Client: I'd like to understand the surface this binder covers and what each change does to it. The target is the mitomycin resistance protein from Actinomycetes, and the binder is a small helical protein of 89 residues.

Target: MSSELSELANVGPAVAAYFDRIGVTAIAQLRGQDPVELYERMSAAHGRRLDPCLLDTVMSAVDQAEGKPARPWWHYTPDRKRLLAGTRP

Starting binder: SLEALEKAVREALKRGITTAEKIVQVFMNNLMNEILEMSPEEKKKFLEGFESALERLRKIARAYGVSEKEIKKMVKEMRKGVKLVFSDD

Backbone model:
């Protein structure tokens, strides 16, 4: 039941499952990735747009994989809203 | 549900988690697991019950010996976090 990604802060079993569905199972796979692209792939694999709060967690996971401090996932919400507002009017 | 989040916080308090930061982390991480599957109606119901749930959590935390200073911080941070993540427009 454990995933390597579950070792990251903010990544529980539900979030790890979304990563797994798009073929991301190791922390090294997150380095250099665009969190919006990952979220969009997760939504496509799910068959519909996933709740945008998932993107907050994806942003946190990518930061952690790149050696940045683990921030609580909801601290990413303002940045996420700006990202989605700029790309999805 | 708010009930599930309240149970998670109560269990954390039983384990000796008594700082505002850690209590808020428990609450918000459990919210992440639920929010991914919430309908707009469920989000509205969550928000309608949220202030009552905060009051119950304040009383529970006090019962487990959390200081008034930490309880104030806990309530402030939970309110801030919920407002951020439920304001997705």
């Amino acid at each position: 039941m454990s995933s390597e990604l579950s070792e990251l802060a903010n990544v529980g079993p539900a979030v790890a499952a979304y990563f797994d569905r798009i073929g991301v199972t190791a922390i090294a796979q997150l380095r250099g990735q665009d969190p919006v692209e990952l979220y969009e792939r997760m939504s496509a694999a799910h068959g519909r747009r996933l709740d945008p709060c998932l993107l907050d967690t994806v942003m946190s996971a990518v930061d952690q994989a790149e050696g940045k401090p683990a921030r609580p996932w909801w601290h990413y919400t303002p940045d996420r809203k700006r990202l989605l507002a700029g790309t999805r009017p | 549900s708010l009930e599930a989040l309240e149970k998670a916080v109560r269990e954390a308090l039983k384990r000796g988690i008594t700082t505002a930061e850690k209590i808020v982390q428990v609450f918000m991480n459990n919210l992440m697991n639920e929010i991914l599957e919430m309908s707009p109606e469920e989000k509205k119901k969550f928000l309608e019950g949220f202030e009552s749930a905060l009051e119950r959590l304040r009383k529970i935390a006090r019962a487990y010996g959390v200081s008034e200073k930490e309880i104030k911080k806990m309530v402030k941070e939970m309110r801030k976090g919920v407002k951020l993540v439920f304001s997705d427009d």

Consultant: The covered surface is mostly nonpolar and helical. The target's V15, C53, L54 and T57 line one part, while W73, W74, T77 and P78 form another. Charge sits at the edges, with D51 on one side and K81 on the other. The binder's second helix does most of the covering: V24 and Q25 lie against W74, M28 against both tryptophans, M32 against V15, C53 and W73, and I35 and L36 further along. K43 forms a salt bridge with D51, and L84 and V85 on the last helix add contacts with P78, C53 and W73. Structures and outcomes alike are computed, with binding effects predicted from modelled interfaces and nothing measured.

Client: Take a variant with L to R at position 36 and E to I at position 37. L36 rests on the target's Y18 and L54, and E37 hydrogen-bonds to Y18. Is this pair harmful or helpful?

Consultant: Harmful, apparently; the predicted binding is worse. Neither new side chain gets a reliable placement in the model. A likely reason is that the pair puts a charge where a nonpolar contact was and removes a polar partner for Y18, but the two mutations can't be separated. The working design stays as it was.

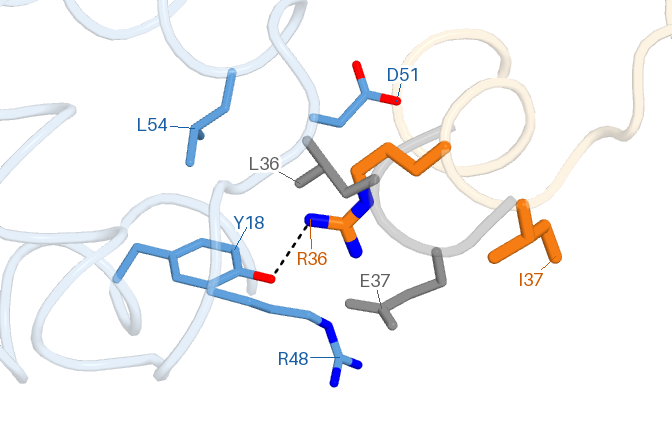
Old side chains are gray, new ones orange and target residues blue: L to R at position 36 and E to I at position 37, near the target's Y18, R48, D51 and L54. Only one of the repeated predictions is pictured each time, with dashes for its possible hydrogen bonds; only those that persist from model to model count as bonds in the text.

Client: Now S to M at position 87 with D to E at position 88. Both old residues only graze the target's K81. Does this reduce binding to the target?

Consultant: No, predicted binding holds. M87 has no steady contact and E88 still just reaches K81. With so little touching before or after, there is probably little to gain or lose. The variant isn't carried forward.

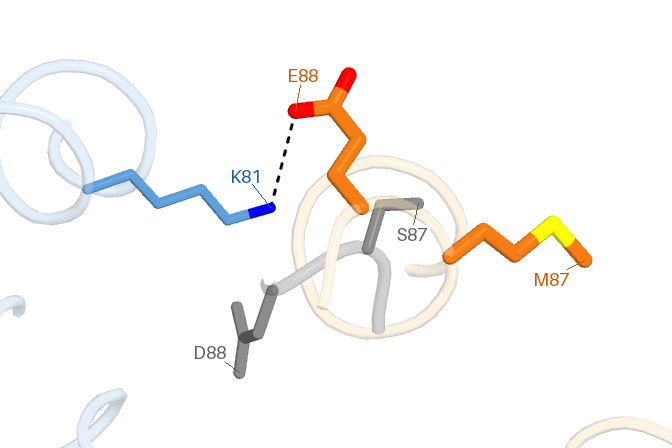
S to M at position 87 and D to E at position 88, near the target's K81, with the old binder laid onto the new pose.

Client: Next, M to I at position 28 and M to S at position 32. M28 covers W73 and W74, and its backbone hydrogen-bonds to W73; M32 covers V15, C53 and W73. Relative to the working design, is this a tighter or a looser binder?

Consultant: Looser, and by a large predicted margin. The model can't settle either new residue against the target. Small, polar S is probably a poor stand-in for M on a nonpolar surface, though I28 may share the blame. The working design is unchanged.

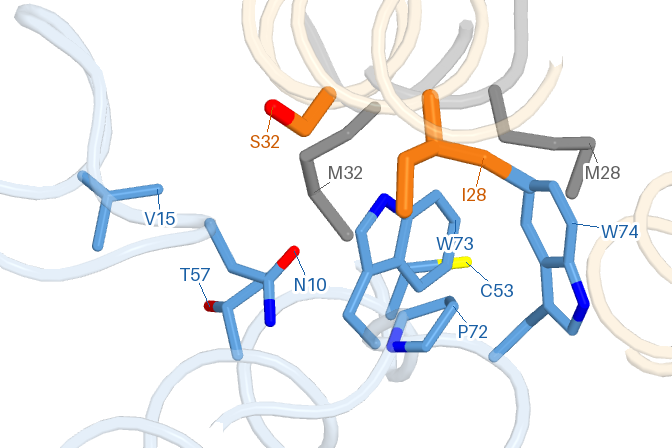
M to I at position 28 and M to S at position 32, near the target's N10, V15, C53, T57, P72, W73 and W74.

Client: What about L to A at position 36 with V to E at position 85? L36 touches Y18 and L54, and V85 touches C53 and W73. Describe the binding consequence.

Consultant: None, by the prediction. A36 keeps Y18, and its backbone gains a hydrogen bond with D51's. E85 touches W73 and T77, hydrogen-bonds to T77 and pairs with R80, but it also sits near D56, another acid. Gains and losses may cancel. The working design still stands.

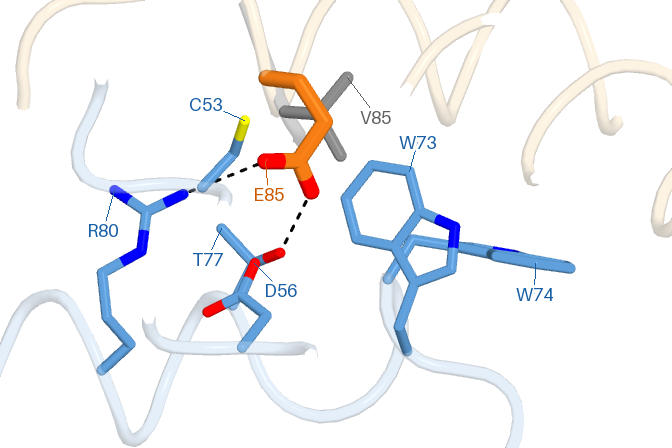
V to E at position 85, near the target's C53, D56, W73, W74, T77 and R80.

Client: Suppose N to Y at position 29 and L to K at position 36 were present. N29 only brushes N10, W73 and W74, while L36 has its contacts with Y18 and L54. Would this become a poorer binder?

Consultant: Yes, a much poorer one, as modelled. Neither residue has a trustworthy position. Charged K in place of a nonpolar side chain is a plausible problem, but bulky Y29 arrives with it, so the cause stays open. The variant is set aside.

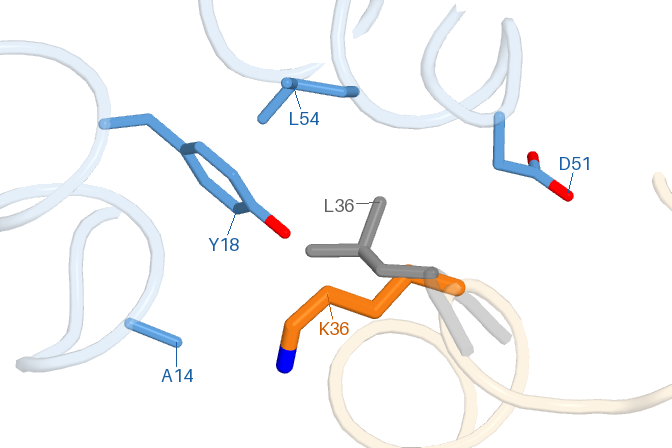
L to K at position 36, near the target's A14, Y18, D51 and L54.

Client: Consider M to F at position 32 and E to I at position 77. M32 lies on V15, C53 and W73; E77 has no steady contact. Harmful or helpful?

Consultant: Helpful, apparently; predicted binding improves. F32 keeps M32's contacts and adds L54 and T57, which suggests that a larger aromatic side chain fills this nonpolar area better. I77 still touches nothing steadily, though its contribution isn't isolated. Both mutations enter the working design.

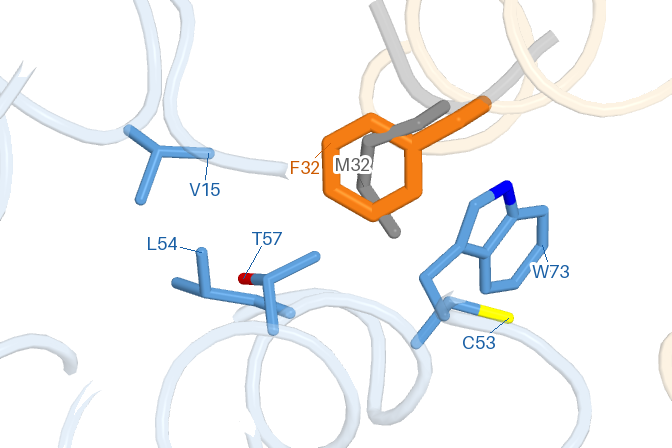
M to F at position 32, near the target's V15, C53, L54, T57 and W73.

Client: From there, try F back to M at position 32, plus D to Q at position 89. D89 now rests on P52 and forms salt bridges with R80 and K81. Does this reduce binding?

Consultant: Yes, the prediction is that it does. M32 loses L54 and T57, and Q89 has no steady contact. Q is uncharged, so it can't replace the salt bridges. Either change could account for the drop. F32 and D89 stay.

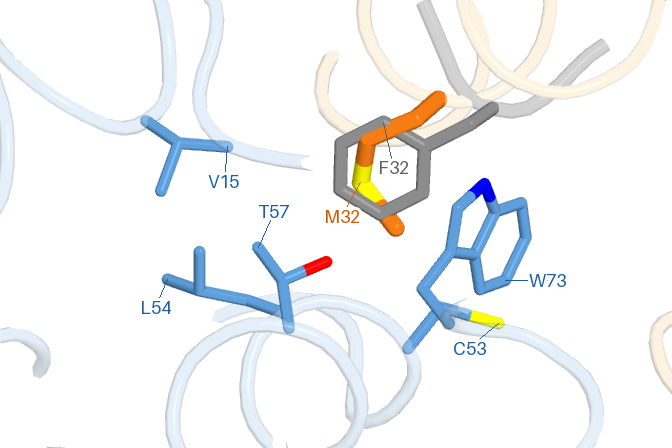
F to M at position 32, near the target's V15, C53, L54, T57 and W73.

Client: And F to W at position 32, alone? F32 covers V15, C53, L54, T57 and W73. Tighter or looser than the working design?

Consultant: Looser, according to the model. W32 keeps all five contacts and even adds hydrogen bonds to T57 and to the backbone of C53. The contacts at this position therefore don't explain the loss; W's extra bulk may carry a cost they don't show. F32 remains.

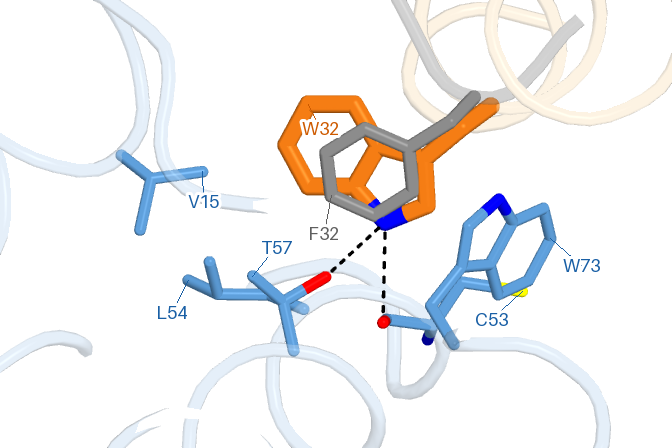
F to W at position 32, near the target's V15, C53, L54, T57 and W73.

Client: Turn to V to L at position 85, where V85 touches W73 and T77. A verdict on the consequence?

Consultant: Decline, as predicted. L85 keeps both contacts and adds C53, but elsewhere M28's backbone hydrogen bond to W73 disappears, as does L36's contact with L54. The larger side chain may disturb its surroundings. V85 is kept.

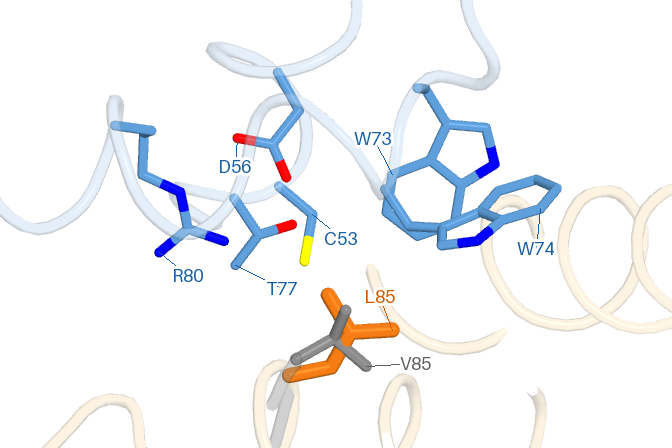
V to L at position 85, near the target's C53, D56, W73, W74, T77 and R80.

Client: Suppose V to Y at position 24 and M to A at position 28 were present. V24 lies on W74, and M28 on W73 and W74 with its backbone hydrogen bond. A poorer binder?

Consultant: Yes, far poorer by the prediction, with neither residue dependably placed. A28 is probably too small to cover two tryptophans as M does, but Y24 could matter as well. The working design doesn't change.

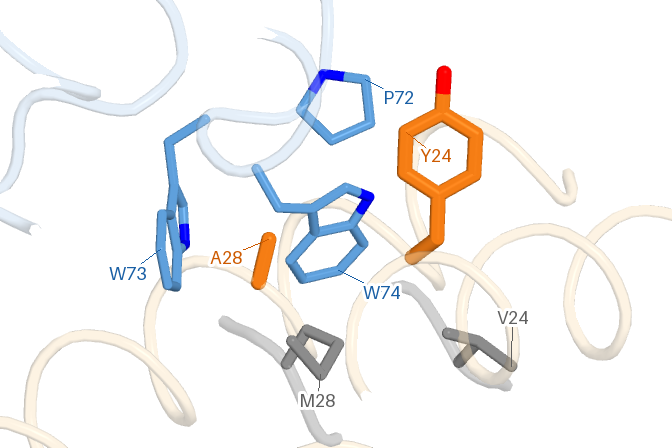
V to Y at position 24 and M to A at position 28, near the target's P72, W73 and W74.

Client: L to F at position 36, by itself. L36 touches L54 in the working design. Harmful or helpful?

Consultant: Harmful, apparently, on the computed ranking. F36 still touches L54 and adds D51, while D88's backbone hydrogen bond to K81 is lost. Placing a nonpolar ring against an acid may be part of the cost. L36 stays.

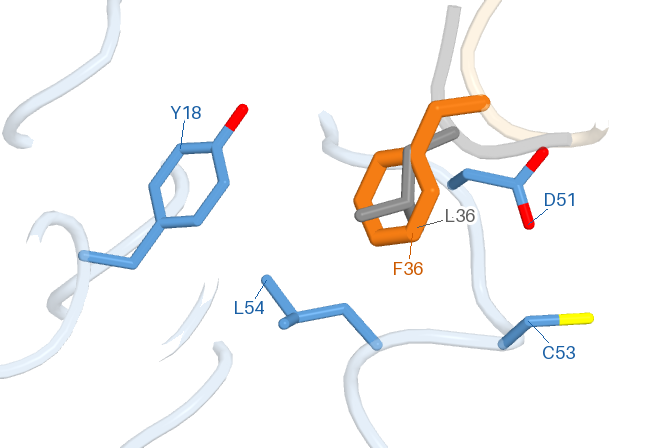
L to F at position 36, near the target's Y18, D51, C53 and L54.

Client: Then L to I at position 84 with D to N at position 89. L84 touches T77 and P78, and its backbone hydrogen-bonds to K81; D89 touches P52 and pairs with R80 and K81. Is binding reduced?

Consultant: Yes, it is predicted to fall. I84 keeps every contact L84 had, whereas N89 only skims P52 and R80. Losing the negative charge beside two basic residues is the likelier reason, though the pair isn't separated. Neither mutation is adopted.

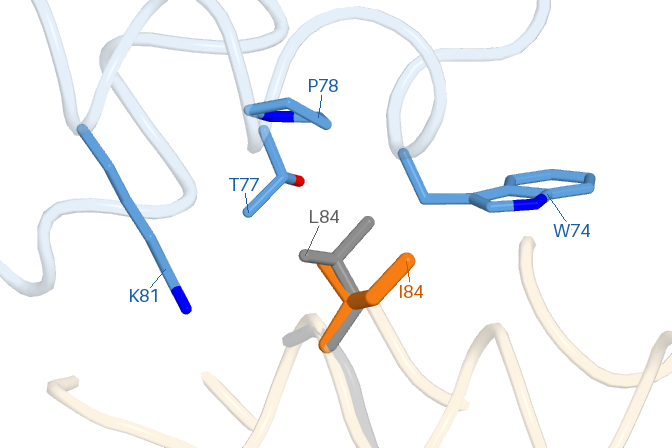
L to I at position 84, near the target's W74, T77, P78 and K81.

Client: G to A at position 81, then. G81 barely meets W74. Tighter or looser?

Consultant: Tighter, the model suggests. A81 now lies properly against W74, and its small nonpolar methyl group probably adds useful contact. This comes despite N29 losing a hydrogen bond to W73. A81 joins the working design.

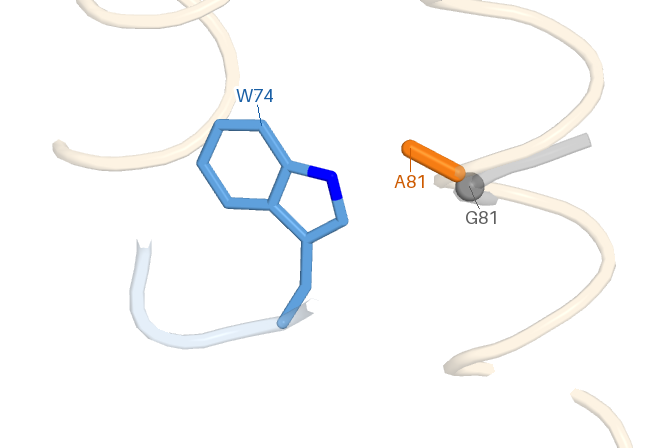
G to A at position 81, near the target's W74.

Client: With A81 in place, take M to Y at position 28 and D to N at position 89. M28 still covers both tryptophans and keeps its backbone hydrogen bond to W73; D89 now only grazes K81. One word?

Consultant: Decline, and a steep one by prediction. Neither replacement has a position the model can vouch for, and this pair alone can't show which mutation matters more. The working design holds.

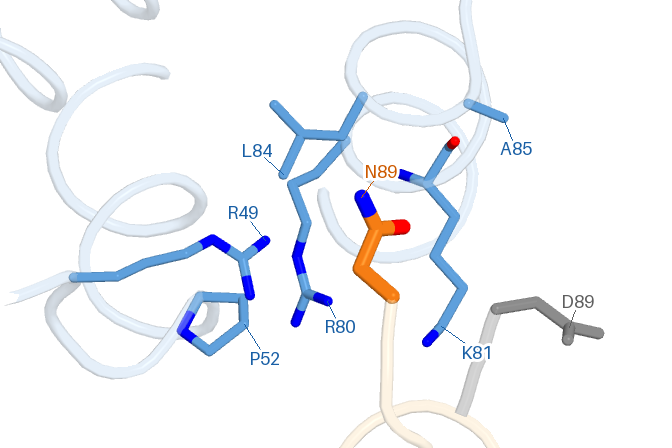
D to N at position 89, near the target's R49, P52, R80, K81, L84 and A85.

Client: Suppose only M to Y at position 28 were present, with D89 untouched. Would that be a poorer binder?

Consultant: Yes, still much poorer as predicted, so Y28 is costly without N89. Yet it shows the same contacts as M28, including the backbone hydrogen bond. The contacts don't explain this result. M28 stays.

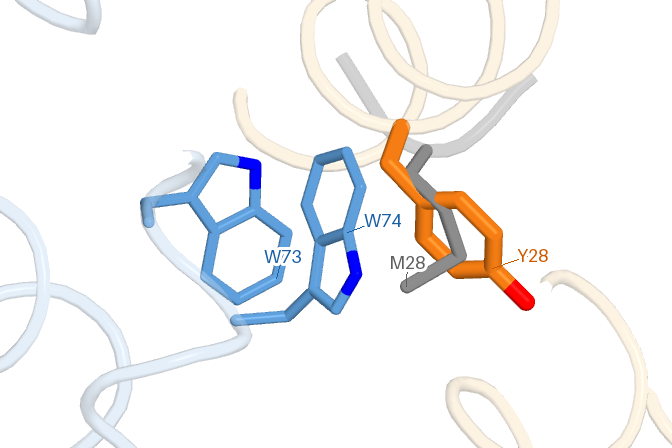
M to Y at position 28, near the target's W73 and W74.

Client: How about Q to G at position 25 together with L to F at position 36? Q25 lies on W74 and L36 on L54. Harmful or helpful?

Consultant: Harmful, apparently, with a large predicted loss. G25 scarcely reaches W74, as expected without a side chain. F36 touches A14, Y18 and D51 but no longer L54. F36 alone was already unfavorable, and here the shares can't be divided. Both are dropped.

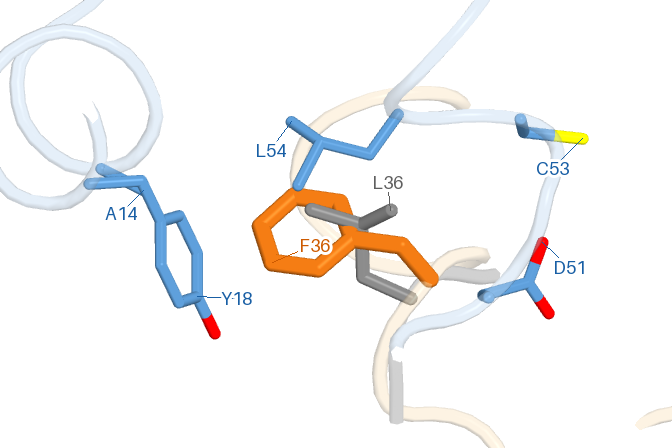
L to F at position 36, near the target's A14, Y18, D51, C53 and L54.

Client: L to A at position 36 and K to G at position 43? L36 touches L54, and K43 holds the salt bridge with D51. Does this reduce binding?

Consultant: Yes, sharply, in the prediction. A36 touches D51 instead of L54, and G43 has no steady contact. G can't supply the positive charge that pairs with D51, a probable contributor alongside the smaller residue at 36. The working design remains.

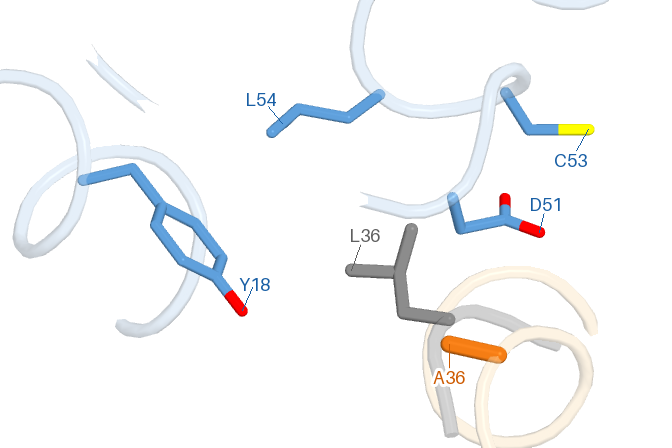
L to A at position 36, near the target's Y18, D51, C53 and L54.

Client: And L to A at position 36 with S to W at position 87? L36 still touches L54; S87 hydrogen-bonds to K81 through both side chain and backbone. Tighter or looser?

Consultant: Looser by a wide predicted margin. A36 just reaches D51, and W87 just reaches K81. Lost nonpolar contact and lost hydrogen bonds both fit, without a way to rank them. Neither is carried forward.

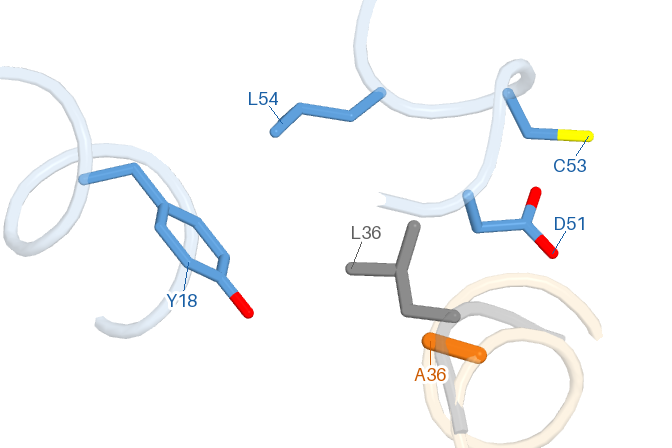
L to A at position 36, near the target's Y18, D51, C53 and L54.

Client: Now L to H at position 2 and E to L at position 34. Neither old residue has a steady contact with the target. The consequence?

Consultant: Improvement, as predicted. H2 and L34 don't touch the target steadily either, and L36 even loses its contact with L54. The contacts offer no explanation, and the credit can't be divided. Both mutations enter the working design.

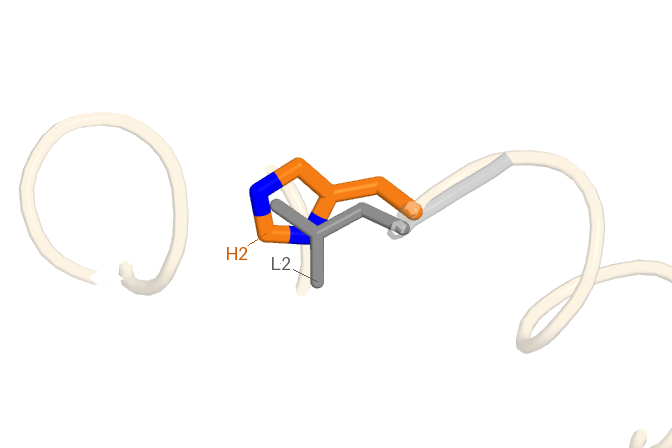
L to H at position 2, with no target residue close enough to be drawn.

Client: Which design is the overall best?

Consultant: This last one, predicted to bind far better than the start. It carries H2, F32, L34, I77 and A81.

Final design: SHEALEKAVREALKRGITTAEKIVQVFMNNLFNLILEMSPEEKKKFLEGFESALERLRKIARAYGVSEKEIKKMVKIMRKAVKLVFSDD

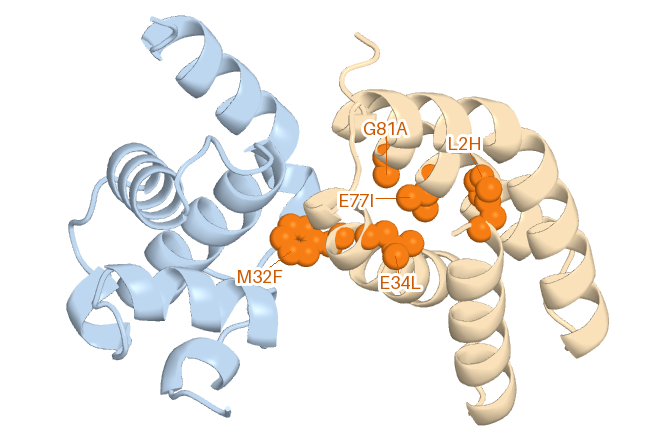
The whole final complex, with the target pale blue, the binder pale orange and the side chains that differ from the start as orange spheres.

Client: So what does this target want from a binder?

Consultant: The predictions favor a nonpolar second helix. At position 28, M suits W73 and W74: every replacement falls far, though only Y is tested alone. Position 32 favors F, a mid-sized aromatic over V15, C53, L54, T57 and W73. W is looser, and the M and S variants also lose, each with a second mutation. V24 and Q25 cover W74, but their replacements are tested only in pairs.

Position 36 is less clear. L is the safest choice: F alone is unfavorable, and R and K appear only in losing pairs. A is neutral in one pair and poor in two others, so its effect seems to depend on context.

On the last helix, small A81 helps against W74, and V85 is favored over L, while E85 is neutral only alongside A36. L84 is worth keeping, though I84 is tested only with N89. At the edges, the predictions favor a positive K43 facing D51 and a negative D89 near R80 and K81. Every test of those two charges includes another mutation, so that advice is tentative. What to avoid is bulk beyond F at position 32, swaps of M28, and loss of charge at the rim. Positions away from the interface can matter too, as the H2 and L34 pair suggests, for reasons the contacts don't reveal.